Side-chain requirements of a minibinder for the lipoprotein carrier LolA

A glutamate on a loop stands out in the binding site of LolA, the outer membrane lipoprotein carrier protein, here from the Bacteroidota/Chlorobiota group. It offers a negative charge in a site built largely from strands rich in leucine, valine and phenylalanine.

The target sequence is: MRTLSPPRFFALVLAAGVLFAGQASAQNADAVARRLQSKYANINTLAADFTQTAGGQTLRGQISVRDEAFRLQLPGQTLVTDGSTLWSYSESEEQVVIQDYDPSDVGFQIGQLFTDYLSVFRATGASRAKIGGVDHDVLALRPREAGSSVRDVTVYARSSDGVPTRIRVHDVNGATLAFDLKNVRLNPSLPASTFRFTAPRGTETVDLRG

The starting design, a 72-residue minibinder, is: SNDKLLAVLIKITYNILYLALWGDALKKIKEVAKDDSLSEEEKKAKMKEIVKEHPEKVMAIVKKFFGDFFNQ

In this design, the binder's first helix lays Leu9, Ile12, Ile16, Tyr18, Leu19 and Trp22 along the target's strands, and its Lys30 forms a salt bridge with that glutamate, target Glu93. The second helix gathers Lys44, Met47, Lys48 and Val51 around target Leu208. Each round is compared with the working design, meaning the best variant so far. Nothing is measured in the laboratory, and structures and outcomes alike are computed predictions.

Round 1. Applied to the starting design, L19Y is predicted to disfavor binding strongly. Binder Leu19, on the first helix, nestles among target Leu72, Leu74, Gln77, Thr78 and Leu79, with a backbone hydrogen bond to Gln77. The tyrosine variant cannot be placed reliably, which may mean that the ring is too large for this niche.

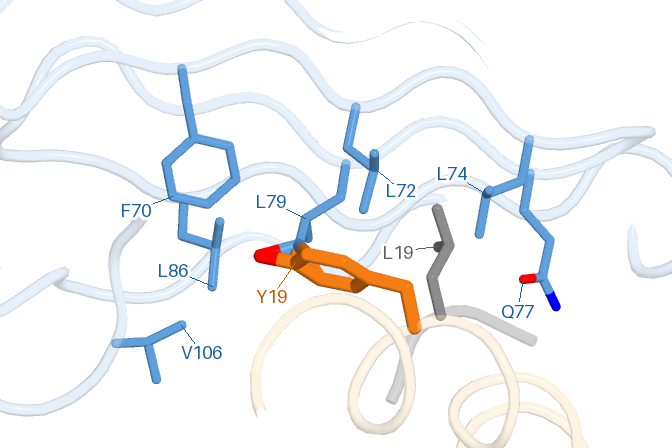
L19Y is shown with the old side chain in gray, the new one in orange and target residues, including Leu72, Leu74, Gln77 and Leu79, in blue. Throughout, dashed lines are the polar contacts of just the one model drawn; the text follows the consensus of the predictions, so the two can differ.

Round 2. Incorporating L19Q is not expected to alter affinity appreciably. The binder shifts, and its glutamine stays against target Leu74 and Leu79 while hydrogen bonding to Gln77. Its flexible methylene groups plausibly stand in for part of the leucine, but the substitution is not kept.

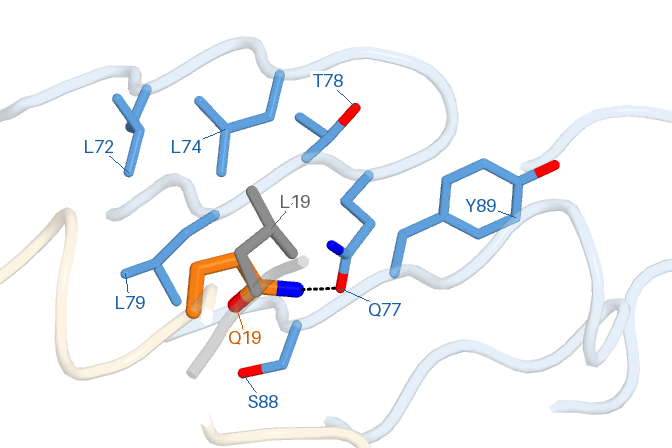
L19Q is shown with target Leu74, Gln77 and Leu79.

Round 3. Against the working design, the L19N variant loses on predicted affinity. No dependable binding geometry emerges. Asparagine is one methylene shorter than glutamine, so it may bring a polar amide among the target's leucines with too little hydrocarbon to compensate.

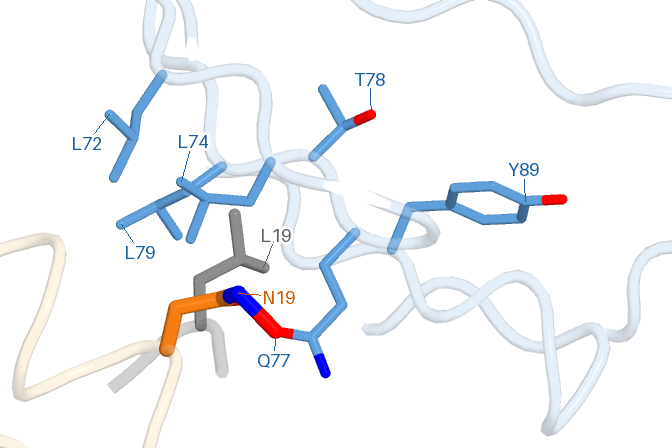
L19N is shown with target Leu72, Leu74 and Gln77.

Round 4. A20P seems to diminish modelled affinity. Binder Ala20 only grazes target Leu74, and the proline holds no lasting contact. The binder shifts, bringing its Val8 to target Val65 and its Leu9 to target Leu181. Proline lacks a backbone amide hydrogen, so distortion of the first helix is a likely cause.

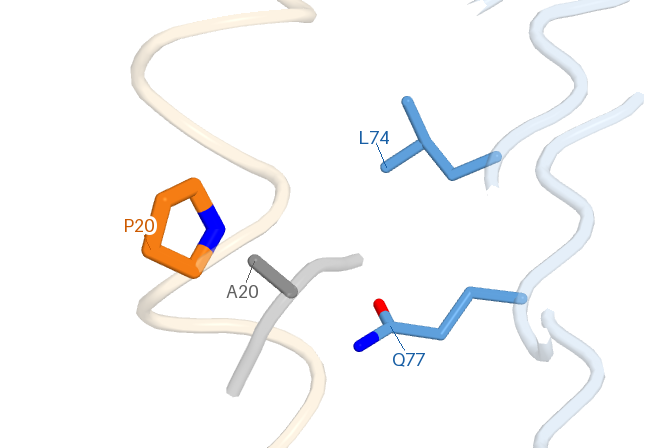
A20P is shown with target Leu74 and Gln77.

Round 5. Applied to the working design, D3R+K4R is predicted to be binding-neutral. Neither original residue, near the binder's amino terminus, engages the target steadily. In a shifted pose, Arg3 brushes target Val120 and Arg4 forms a salt bridge with target Asp116. Such a peripheral charge pair may gain little over contact with water, and neither substitution is kept.

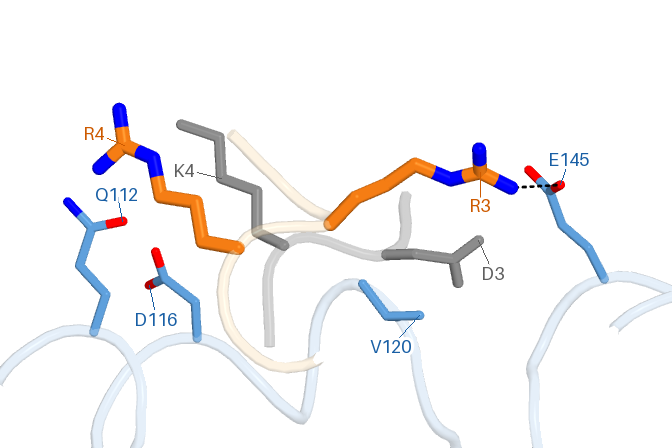
D3R+K4R is shown with target Asp116 and Val120, the old binder laid onto the new pose.

Round 6. Incorporating L19H is expected to reduce affinity sharply. As with tyrosine, the binder's placement becomes uncertain. Taken together, the variants suggest that the niche around target Leu72, Leu74 and Leu79 prefers a side chain with enough aliphatic surface and no rigid ring.

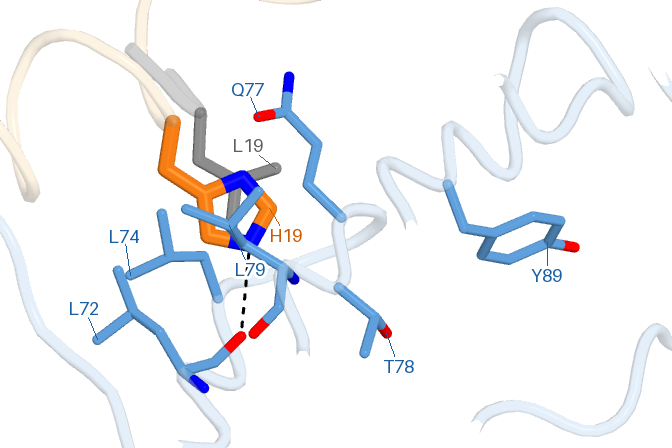
L19H is shown with target Leu72, Leu74 and Leu79.

Round 7. The I16H+K48F variant loses heavily on predicted affinity. Binder Ile16 ordinarily rests against target Phe50, Gln52, Leu72 and Phe179, and binder Lys48 against target Leu208, but the variant yields no trustworthy pose. A polar imidazole in the mostly nonpolar patch could be responsible, although the two substitutions are not tested apart.

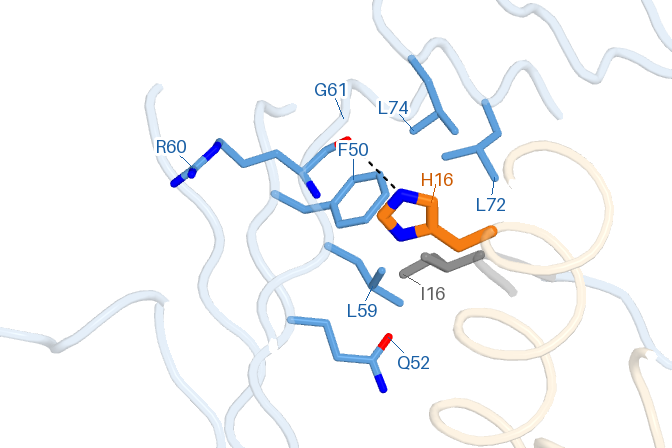
I16H is shown with target Phe50, Gln52 and Leu72.

Round 8. K4E seems to enhance modelled affinity and enters the working design. Neither lysine nor glutamate at binder position 4 touches the target consistently, so contacts do not explain the gain. One possibility is that a negative charge near the start of the first helix stabilizes it through the helix dipole.

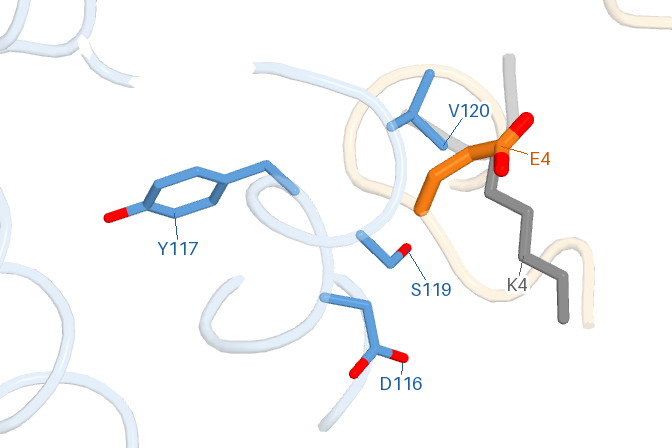
K4E is shown with target Asp116, Tyr117 and Val120.

Round 9. Applied to the working design, I12F+F65R is predicted to favor binding, and both substitutions are carried forward. Where binder Ile12 meets target Phe179, Phe12 also reaches target Phe50, Ile63 and Phe108. On the second helix, Arg65 hydrogen bonds to target Gln57, replacing a phenylalanine that has no stable contact in the preceding design. The pose shifts, and binder Leu5 gains target Leu113. Fuller occupation of an aromatic pocket is an attractive explanation, but the credit belongs to the pair.

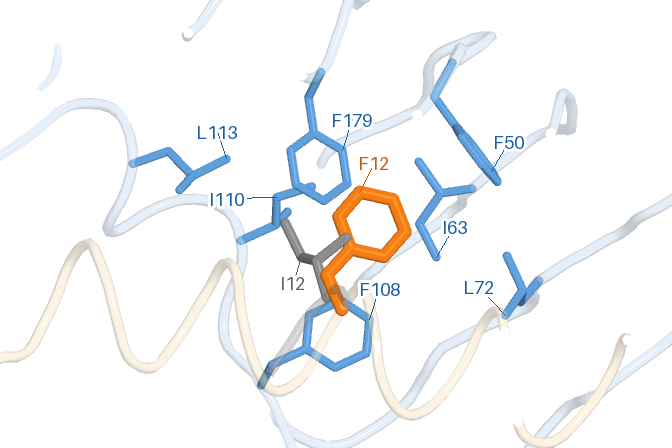
I12F is shown with target Phe50, Ile63, Phe108 and Phe179.

Round 10. Incorporating K30R+F69Y is expected to reduce affinity. Binder Arg30 keeps the salt bridge to target Glu93 and adds another to target Glu204, whereas Tyr69 gives up the phenylalanine's contact with target Asp171. Binder Lys11 and Asn15 also lose their hold on target Val106, and these losses may outweigh the added charge pair.

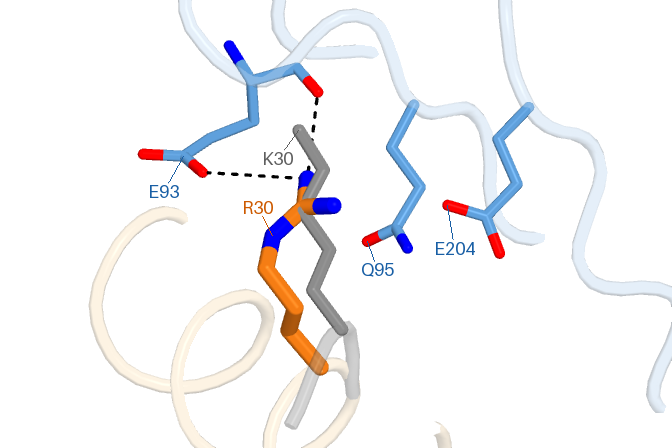
K30R is shown with target Glu93, Gln95 and Glu204.

Round 11. Against the working design, L5V+W22N loses by a wide margin on predicted affinity. Binder Leu5 touches target Leu113, Tyr117 and Phe121, while the shorter valine meets Val120 and Phe121. Binder Trp22 covers target Ser88 and Val97 and hydrogen bonds to the Ser88 backbone, whereas asparagine only skims the area. Both substitutions remove nonpolar surface, and either could account for the loss.

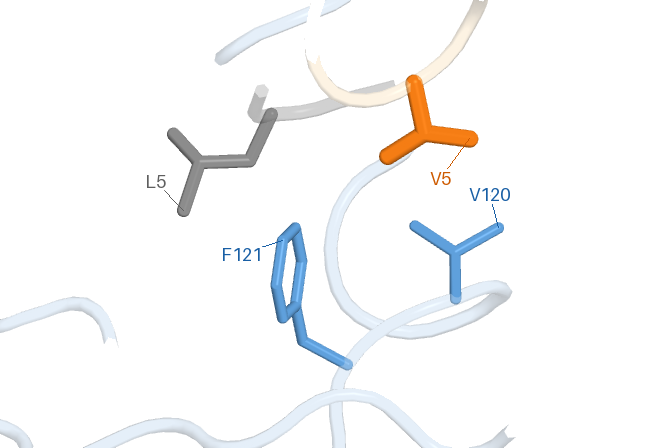
L5V is shown with target Val120 and Phe121, the old binder laid onto the new pose.

Round 12. I16W seems to diminish modelled affinity greatly. The tryptophan retains target Phe50 and Leu59 but trades target Gln52 and Leu72 for Arg60 and Leu74. The binder moves, and although its Tyr14 and Asn15 find new hydrogen bonds to the target backbone, its Leu5 and Val8 leave target Leu113. The indole appears too bulky to let the helix seat as before.

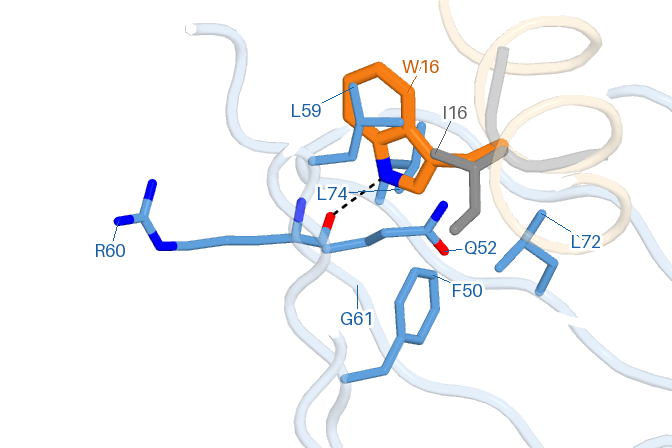
I16W is shown with target Phe50, Leu59, Arg60 and Leu74.

Round 13. Applied to the working design, V8L+M47I is predicted to disfavor binding strongly. Binder Val8 lies against target Gln112 and Leu113, but the longer leucine finds no stable partner. Binder Met47 leans on target Leu208, whereas isoleucine merely grazes target Val206. The pose shifts as well, suggesting that shape matters beyond hydrophobicity at one or both positions.

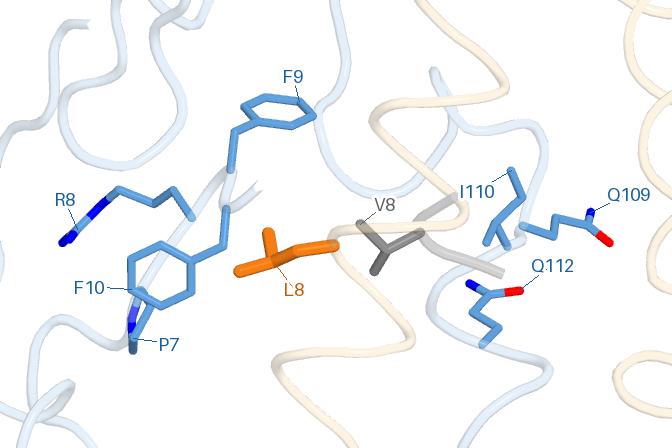
V8L is shown with target Gln109, Ile110 and Gln112.

Round 14. Incorporating I29Y+D68L is expected to reduce affinity sharply. Binder Tyr29 makes firmer contact with target Gln95 and Val206 than the isoleucine does, and Leu68 reaches target Asn173 where the aspartate has no steady partner. Contacts are gained, so they leave the loss unexplained.

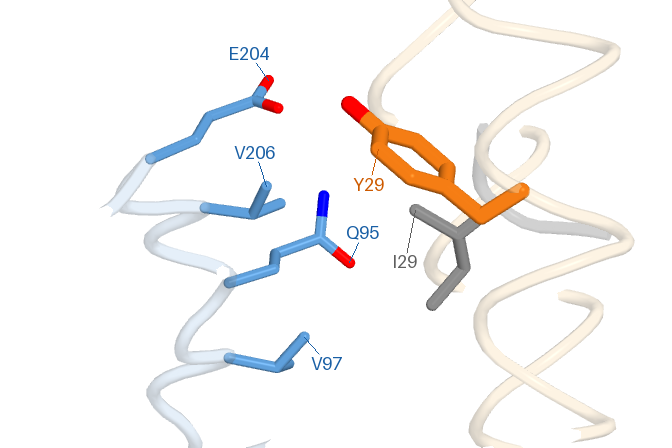
I29Y is shown with target Gln95, Val97 and Val206.

Round 15. The S1D+E4F variant loses on predicted affinity. Binder Asp1 brushes target Val120, unlike the unengaged serine, and Phe4 settles on target Thr115 in place of the glutamate's faint contact with target Gln112. Meanwhile, binder Leu5 parts from target Leu113, and binder Lys11 from target Val106 and Phe108. Removal of the glutamate favored in round 8 may contribute, though it is not isolated here.

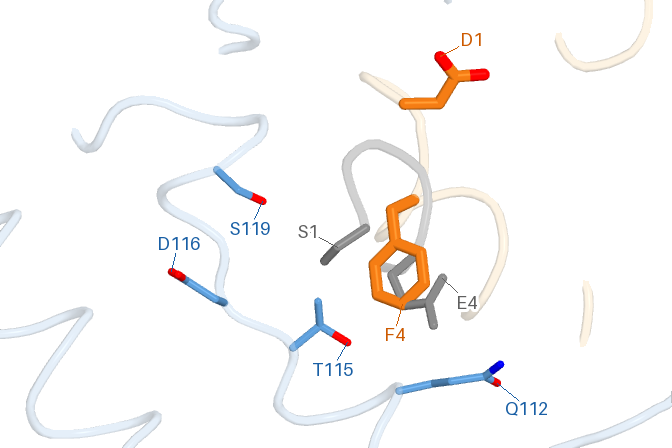
S1D+E4F is shown with target Gln112, Thr115 and Asp116.

Round 16. I16V+P55K seems to enhance modelled affinity, and both substitutions are kept. Binder Val16 retains target Phe50, Leu59 and Leu72 while releasing Gln52, and binder Ala20 now reaches target Leu59. On the second helix, Lys55 lightly touches target Gln99, whereas the proline has no regular contact. Valine may let the first helix sit closer, and removing proline may steady the second, but the two effects cannot be separated.

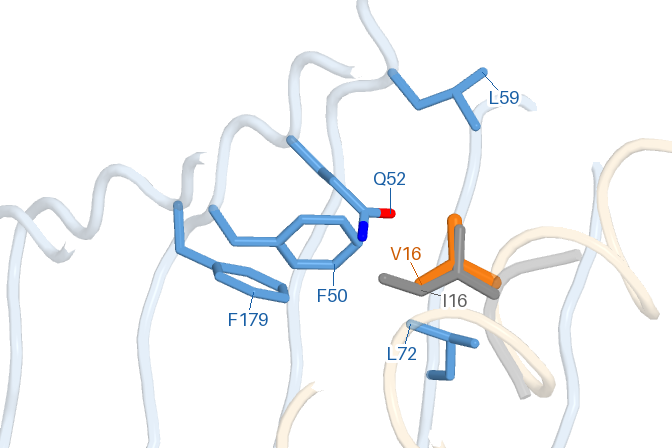
I16V is shown with target Phe50, Gln52, Leu59 and Leu72.

The best design overall carries K4E+I12F+I16V+P55K+F65R. It has a confidently modelled interface and is predicted to bind far better than the starting design.

Its sequence is: SNDELLAVLIKFTYNVLYLALWGDALKKIKEVAKDDSLSEEEKKAKMKEIVKEHKEKVMAIVKKRFGDFFNQ

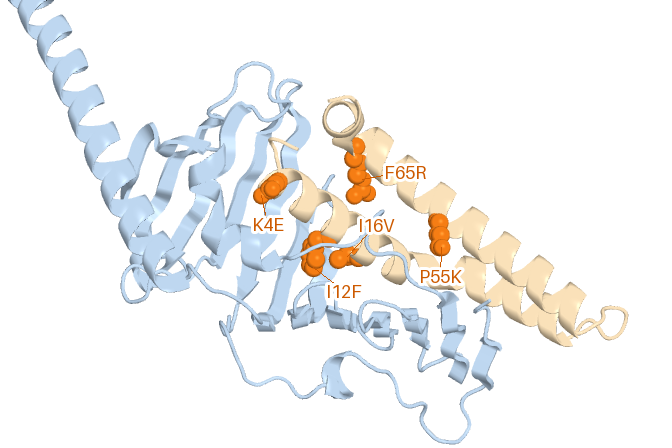
The whole final complex is shown with the target in pale blue, the binder in pale orange and the side chains that differ from the start as orange spheres.

The predictions favor a binder whose first helix presents a nonpolar face of well-matched side chains to LolA. Binder position 19 is suited by leucine and tolerates glutamine. Position 16 does best with a small branched aliphatic residue against target Phe50, Leu59 and Leu72. Paired substitutions, which are less conclusive, support the binder's Phe12 in the aromatic pocket and the retention of its Leu5, Val8 and Trp22. Further along, the favored design keeps binder Lys30 at target Glu93 and binder Met47 at target Leu208, while glutamate at binder position 4 helps without a firm contact.

The predictions argue against rings at binder positions 16 and 19, asparagine at 19 and proline at 20. They give little reason to pursue extra peripheral salt bridges or contacts, especially when these come with a looser fit against target Val106 or Leu113.